A lone tryptophan sits on a helix of the binding site in this XRE family transcriptional regulator from Lacticaseibacillus, the target of the antibody Fv followed here. All structures and effects on binding described below are inferred by computation, and none has been measured.

Target: MIDAAPKMILLRGLQMDNYDKARKVLQSMALSKIAQETGISIGQIWHYRDRYEGIQKAPPAYVERIASLYRKKRV

Starting antibody: VH: EVQLVESGGGLVQPGGSLRLSCAASGYTFSLSAIHWVRQAPGKGLEWVARVEIGDGSTSYNQKFKGRFTLSVDNSKNTAYLQMNSLRAEDTAVYYCARVDIDWWGQGTLVTVSS VL: DIQMTQSPSSLSASVGDRVTITCRSSQSLQDSNGDSLLHWYQQKPGKAPKLLIYTASHLLSGVPSRFSGSGSGTDFTLTISSLQPEDFATYFCSQEYGLPYTFGQGTKVEIK

The predicted pose of the binder on its target:
């Protein structure tokens, strides 16, 4: 829900939360590597990518582990 | 929406060269990899190569060693397959796919013929 | 190279039939987490392959539930519980355990 949209948009543009990072990792990194690095089963990792709002229902610790793999490449 | 678009296929004579492009969108290209997979007419699938976008590391099917080279332009979210010393048996549809080989482009046809 | 052997190479079946396709690898595809890095693809003429099943048994979203996968290690099965007219296609298994990645030779499923 966006309320104070101009200010909230600027804050979101400057900062990614762990869910945003986790979603980018799930969309880009090999799922088998995510499973290996996080200790989360591959079936669960696949569910988090494949299902609408799957990552939103994941344990917060899992979200944090997945998000920790995020690497923003410098240009 | 994830999208991969191959281009650069066409007719080329034996011994010739061709560069294929794979333009990617809808995901974080720099964290990922691009695979090339080919399929000769009426034949099965054959993995060609992979480039890890983040560090540029490449892996090739040894069948193609020395003839095919991968490269990346991160500013364009595009991977390239440079194919040299082409032979008739290289005639195939060439697909690019992302890191899990879960999303494929529609392919680009390379025909090597006199 | 890891050899992927599918059987049968082709089959004919009627709508409603149960269809089973097997895939055998020349070595175990099981990773350190216990997951088998074996995938199943469907390919229709003139189209790119479409991923159906990831890591032996994980059905992708949007793939009909009549498709299922089983097996681990070296022996794997794709099952279509009740064949539909849109299911005639060629099916491939693949492994992403070791380089070079390799595919089975394919199984062509034809409707009688």
């Amino acid at each position: 829900m966006i309320d104070a949209a101009p200010k909230m948009i600027l804050l979101r543009g400057l900062q990614m939360d762990n869910y945003d990072k986790a979603r980018k990792v799930l969309q880009s990194m090999a799922l088998s590597k995510i499973a290996q690095e996080t200790g989360i089963s591959i079936g669960q990792i696949w569910h988090y990518r494949d299902r609408y709002e799957g990552i939103q229902k994941a344990p917060p610790a899992y979200v944090e582990r997945i998000a920790s793999l995020y690497r923003k490449k410098r240009v | 929406e994830v999208q991969l678009v191959e281009s650069g296929g066409g007719l080329v004579q034996p011994g010739g060269s061709l560069r294929l492009s794979c333009a990617a969108s809808g995901y974080t290209f720099s964290l990922s990899a691009i695979h090339w997979v080919r399929q000769a007419p009426g034949k099965g699938l054959e993995w060609v190569a992979r480039v890890e976008i983040g560090d540029g590391s490449t892996s090739y099917n040894q069948k193609f060693k020395g003839r095919f080279t991968l490269s990346v332009d991160n500013s364009k979210n595009t991977a390239y397959l440079q194919m040299n010393s082409l032979r008739a048996e290289d005639t195939a549809v060439y697909y690019c796919a992302r890191v899990d080989i879960d999303w494929w482009g529609q392919g680009t046809l390379v025909t090597v013929s006199s | 190279d890891i050899q992927m052997t599918q059987s049968p190479s082709s089959l004919s079946a009627s709508v409603g039939d149960r269809v089973t396709i097997t895939c055998r690898s020349s070595q175990s595809l099981q990773d350190s987490n216990g997951d088998s890095l074996l995938h199943w693809y469907q390919q229709k003429p003139g189209k790119a392959p479409k991923l159906l099943i990831y890591t032996a048994s994980h059905l992708l979203s949007g793939v009909p539930s009549r498709f299922s996968g089983s097996g681990s290690g070296t022996d794997f099965t794709l099952t279509i519980s009740s064949l539909q007219p849109e299911d005639f296609a060629t099916y491939f298994c693949s492994q992403e355990y070791g380089l070079p990645y390799t595919f089975g030779q394919g199984t062509k499923v034809e409707i009688k």

Antibody residues carry H: for the heavy chain or L: for the light, and target residues have no prefix. Numbering runs sequentially along each chain. Each candidate is built on the best design so far and compared with it.

The first candidate, L:L60E in CDR-L2, is predicted to impair binding. L:Leu60 only grazes Asp50. The mutant cannot be placed reliably on the target, but a glutamate here would plausibly be repelled by that aspartate.

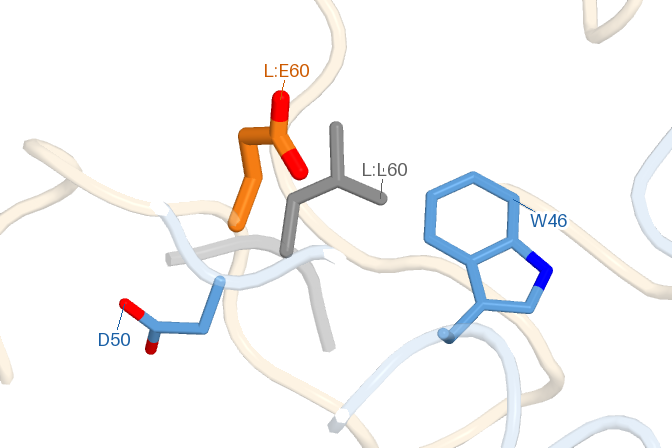
L:L60E near Trp46 and Asp50, with the old side chain in gray, the new one in orange and target residues in blue. These views use one predicted model apiece and draw its polar contacts as dashes; some don't hold up in repeat predictions, and the text doesn't count them.

H:L31V in CDR-H1 comes out behind in the prediction. H:Leu31 rests against Ser28, Tyr70 and Arg71. The shorter valine may give up reach without offering anything in return, though there is no dependable model to confirm this. Leucine stays.

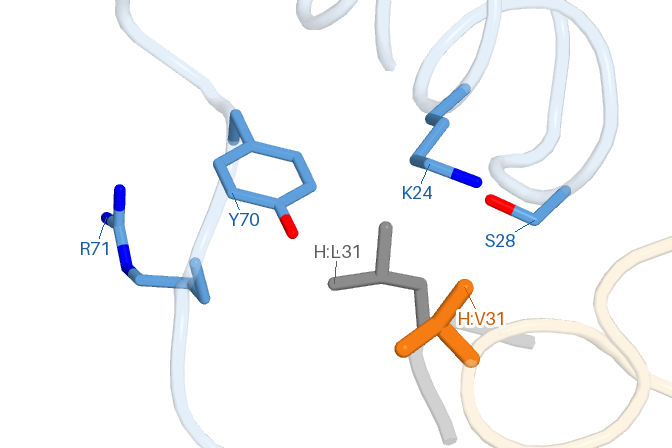
H:L31V with the target's Lys24, Ser28, Tyr70 and Arg71.

L:L60R is predicted to improve binding. Arginine settles against Asp50, which leucine hardly reached, and elsewhere H:Arg98 gains a hydrogen bond to Gln27. A long, positive side chain probably suits this acidic neighbor, although no salt bridge is modelled. The mutation is carried forward.

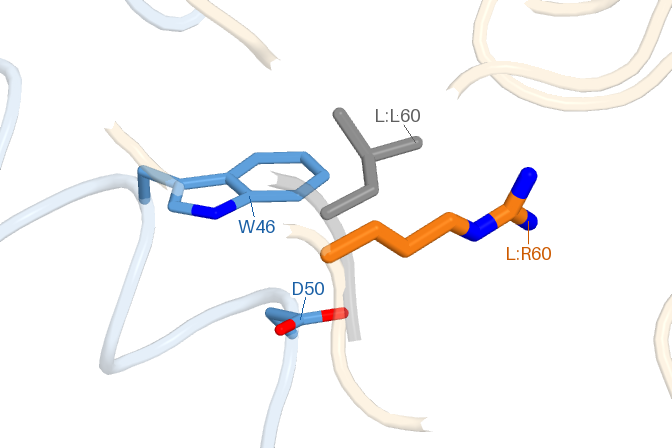
L:L60R beside the target's Trp46 and Asp50.

H:S30R leaves predicted binding about the same. H:Ser30 has no consistent partner, while arginine reaches Lys73. Both side chains are positive, so repulsion may offset whatever the contact offers. The mutation is set aside.

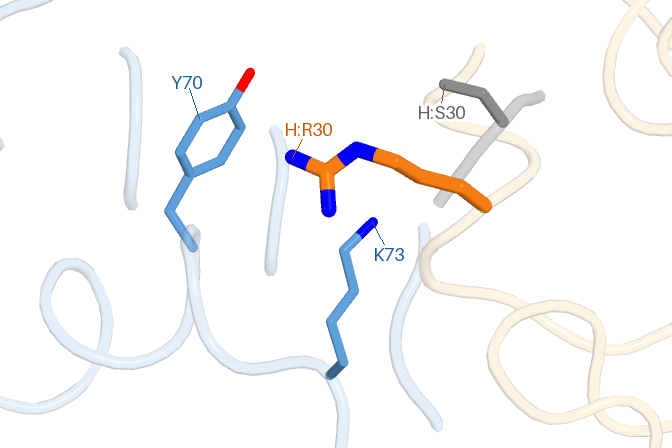
H:S30R near Tyr70 and Lys73 of the target.

L:R60N is strongly disfavored by the calculation. It removes the arginine lying against Asp50, and no reliable complex emerges. Asparagine is shorter and uncharged, which suggests that polarity alone cannot replace arginine's reach and charge.

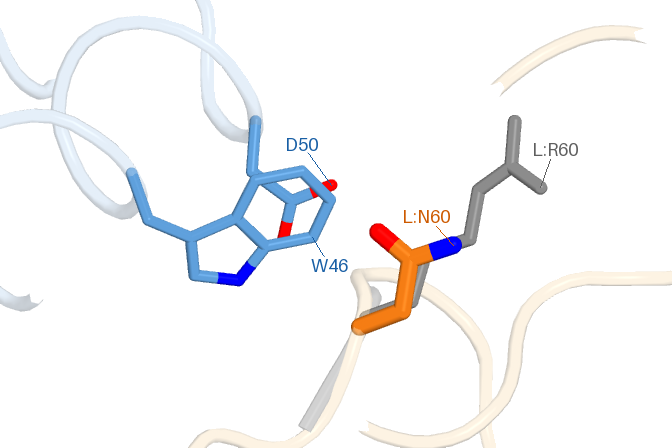
L:R60N laid onto the earlier design's pose, with the target's Trp46 and Asp50.

With H:L31T, the prediction is essentially unchanged. Threonine's hydroxyl forms a hydrogen bond to Ser28 where leucine simply packed, and L:Asn33 picks up a contact with Ser41. Threonine is about the size of valine, so the hydrogen bond may be what compensates for its shortness. The best design so far keeps leucine.

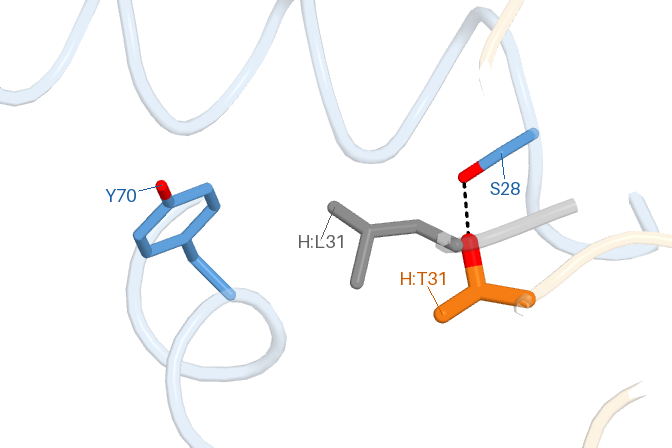
H:L31T with the target's Ser28 and Tyr70.

The double mutant H:V99L/L:R60L is predicted to bind more weakly. Beforehand, H:Val99 in CDR-H3 touches Ala30 and L:Arg60 touches Asp50; afterward, the binding mode is uncertain. Undoing the helpful arginine could explain the loss by itself, so leucine at H:99 cannot be judged separately.

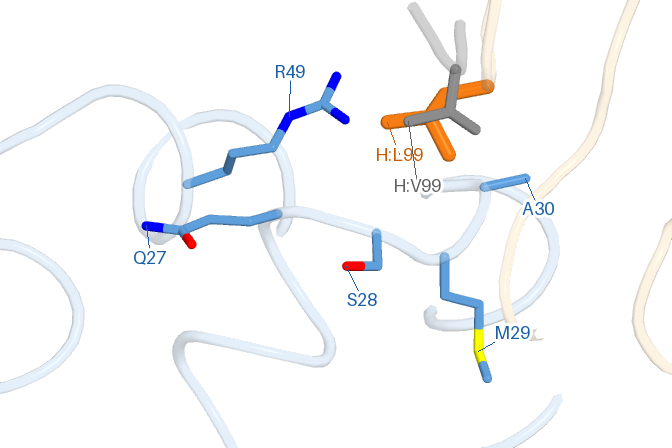
H:V99L among the target's Gln27, Ser28, Met29, Ala30 and Arg49.

H:L31I/H:S32P is predicted to diminish binding. Isoleucine only brushes Ser28, where leucine sat firmly. Proline still touches Ser28 but, having no hydrogen-bond donor, loses the bond that H:Ser32 made to its backbone. The antibody shifts, bringing H:Phe29 against Tyr70 and L:Asn33 against Ser41. A looser hold on Ser28 may outweigh these gains, but neither mutation can be blamed alone.

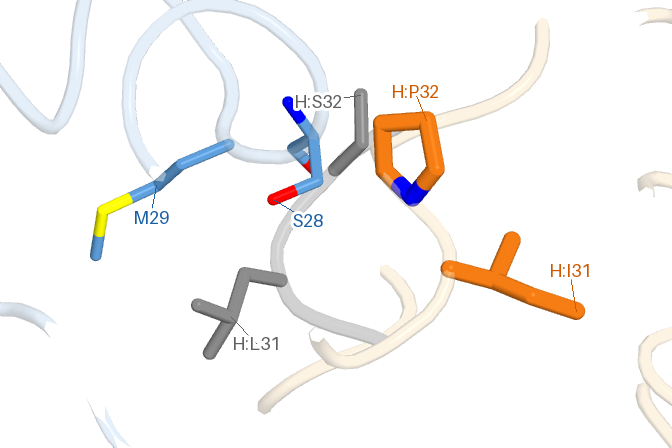
H:L31I/H:S32P at the target's Ser28 and Met29, with the old binder laid onto the new pose.

L:N33Y in CDR-L1 comes out level in the prediction. Asparagine skims Ala35 and Gln36, whereas tyrosine lies along Gly39, Ile40 and Ser41 and hydrogen-bonds to the Gly39 backbone. Meanwhile L:Asp35 loses its hydrogen bond to the backbone of Ile42. Gain and loss seem to cancel, which is a reason to check the neighbors of any attractive new contact. The tyrosine is not kept.

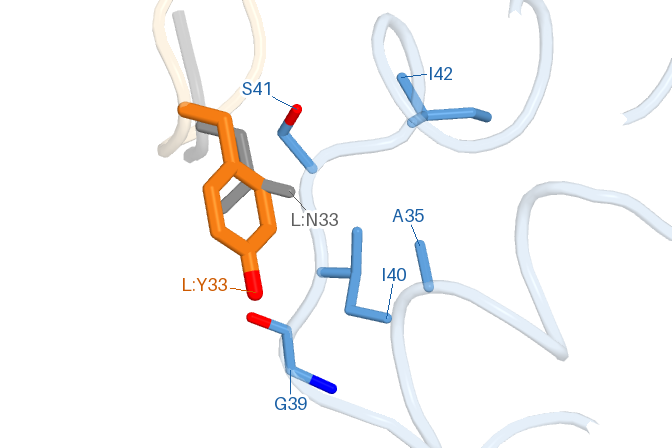
L:N33Y with the target's Ala35, Gly39, Ile40, Ser41 and Ile42, the old binder laid onto the new pose.

H:V99I/L:D35L falls far behind in the prediction. It alters both the contact of H:Val99 with Ala30 and the hold of L:Asp35 on Ile42, and leaves no trustworthy pose. Leucine's side chain cannot accept a backbone hydrogen bond as aspartate's can, and isoleucine adds nonpolar bulk near Ala30. Either change, or both, could be responsible.

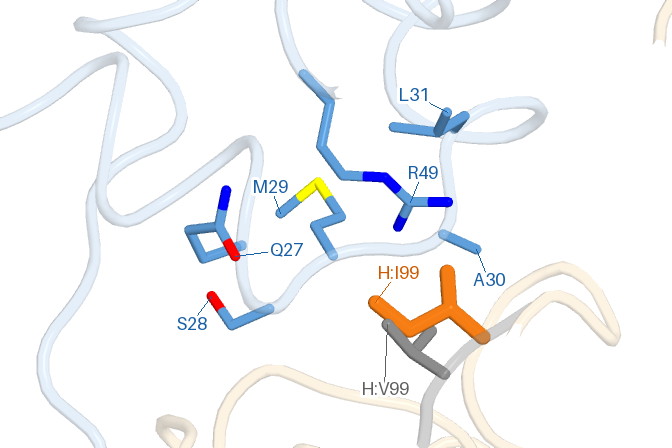
H:V99I with Gln27, Ser28, Met29, Ala30, Leu31 and Arg49 of the target.

H:E52G in CDR-H2 is predicted to impair binding severely. H:Glu52 makes only a glancing contact with Lys33, and the mutant has no well-defined placement, so the contacts do not explain so large a loss. Glycine may remove a longer-range attraction to the lysine or make the loop too flexible.

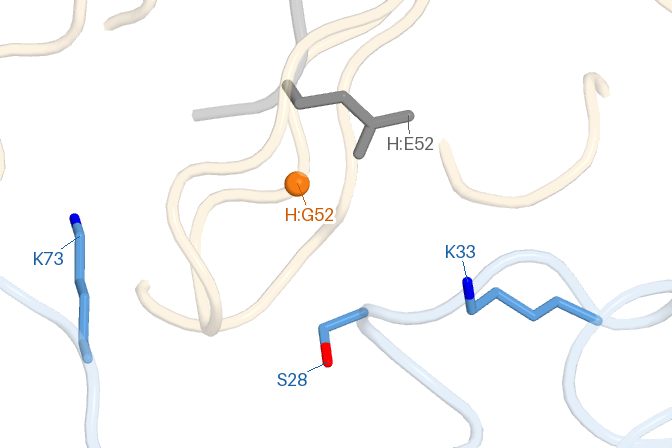
H:E52G with the target's Ser28, Lys33 and Lys73.

L:R60D is predicted to bind far more weakly. The arginine against Asp50 gives way to a short acid, and the complex can no longer be modelled with confidence. Repulsion is a reasonable inference, as with glutamate, though the asparagine result suggests that losing arginine's length and charge is already costly.

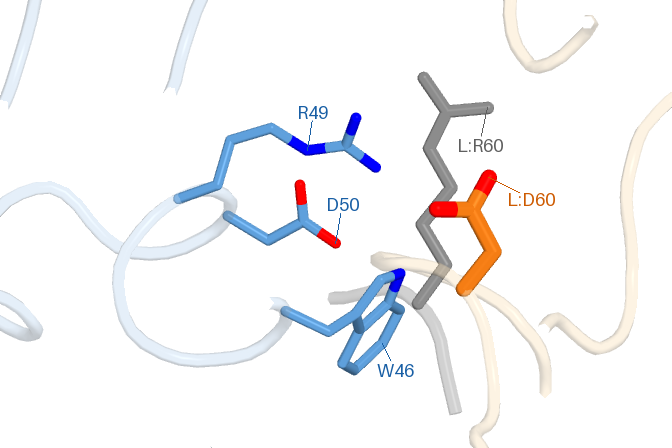
L:R60D near the target's Trp46, Arg49 and Asp50.

H:V99N is predicted to boost binding greatly. Valine touched only Ala30; asparagine keeps that contact, adds Met29 and hydrogen-bonds to the backbone of Ser28. Around it, H:Leu31 reaches Met29, and H:Asp100 bonds to both the backbone and side chain of the target's Ser32. In exchange, H:Arg98 loses the hydrogen bond it had gained to Gln27, H:Asp100 its salt bridge with Arg49, and L:Leu51 its contact with Trp46.

A compact amide can satisfy a backbone polar group, which the side chains of valine, leucine and isoleucine cannot. That probably underlies the gain, together with the rearranged neighbors. This candidate becomes the best design so far.

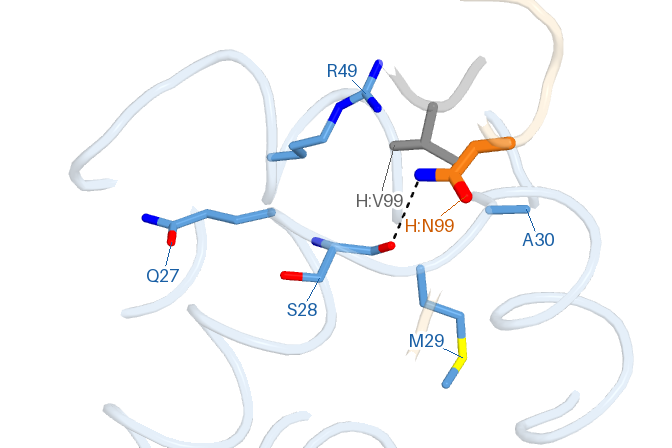
H:V99N among the target's Gln27, Ser28, Met29, Ala30 and Arg49.

H:T28I/H:S30R is favored by the calculation. Isoleucine preserves the main-chain hydrogen bond that H:Thr28 made to Ser28 and adds packing against Lys24 and Tyr70, whose carbon chain and ring suit a nonpolar partner. H:Ser30 scarcely met Lys73, but arginine hydrogen-bonds to the Tyr70 backbone. H:S30R alone was neutral earlier, which might point to the isoleucine, but the arginine then had a different partner in a different design. The credit stays with the pair, and both are kept.

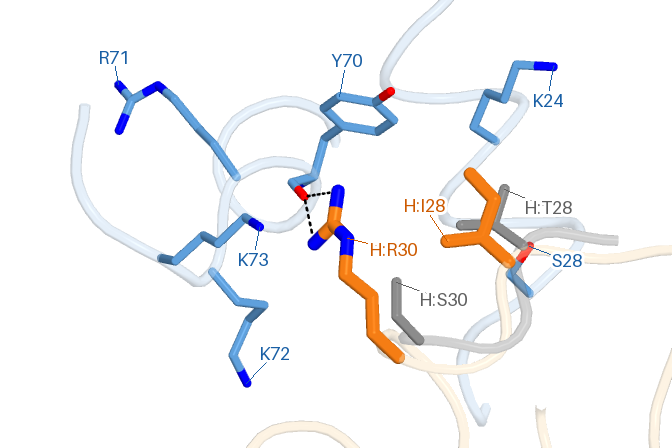
H:T28I/H:S30R with the target's Lys24, Ser28, Tyr70, Arg71, Lys72 and Lys73.

L:H58K in CDR-L2 makes no clear difference to predicted binding. Lysine lies against Trp46 as histidine did and also reaches Gly43, but L:Asp35 again loses its bond to the Ile42 backbone. This looks like another even trade, and histidine stays.

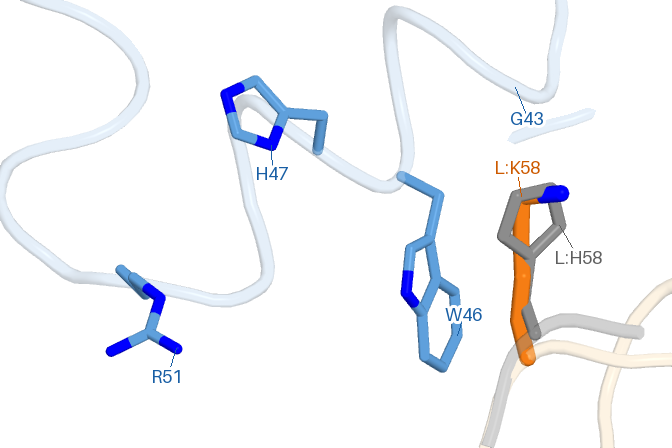
L:H58K beside the target's Gly43, Trp46, His47 and Arg51.

The best design overall carries H:T28I/H:S30R/H:V99N/L:L60R. It is predicted to bind far more tightly than the starting antibody, and its interface is modelled with confidence.

Final antibody: VH: EVQLVESGGGLVQPGGSLRLSCAASGYIFRLSAIHWVRQAPGKGLEWVARVEIGDGSTSYNQKFKGRFTLSVDNSKNTAYLQMNSLRAEDTAVYYCARNDIDWWGQGTLVTVSS VL: DIQMTQSPSSLSASVGDRVTITCRSSQSLQDSNGDSLLHWYQQKPGKAPKLLIYTASHLRSGVPSRFSGSGSGTDFTLTISSLQPEDFATYFCSQEYGLPYTFGQGTKVEIK

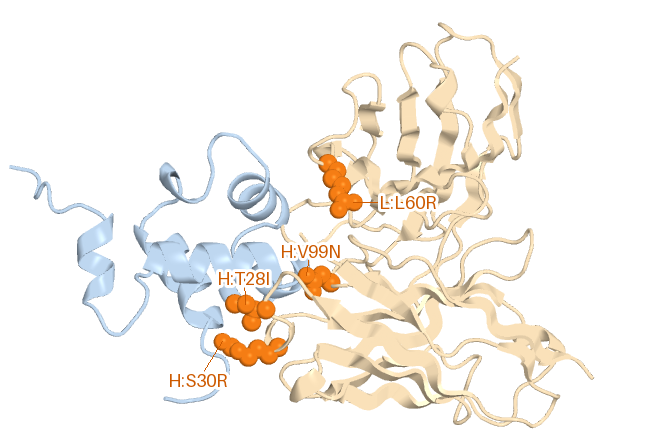
The whole final complex, with the target in pale blue, the binder in pale orange and the side chains that differ from the start as orange spheres.

Against this target, the predictions favor a binder that hydrogen-bonds to the backbone from Gln27 to Ser32. CDR-H3 does this through H:Arg98, a small amide at H:99 and a carboxylate at H:100, while H:Asp102 pairs with Arg49. In CDR-H1, they favor nonpolar side chains at H:28 and H:31 to cover Lys24, Val25, Ser28, Met29 and Tyr70, accompanied by H:Arg30 reaching the Tyr70 backbone. In the light chain, L:Tyr54 and L:His58 cover Trp46, and L:Asp35 holds the backbone of Ile42 and Gly43. Arginine is the preferred residue among those tried at L:60, although its contact with Asp50 is not evident in the final model.

The calculations disfavor an acid or asparagine at L:60, valine at H:31 and glycine in place of H:Glu52, as well as the pairs H:L31I/H:S32P and H:V99I/L:D35L. Extra light-chain packing brings no predicted benefit in the candidates where L:Asp35 gives up its hydrogen bond to Ile42.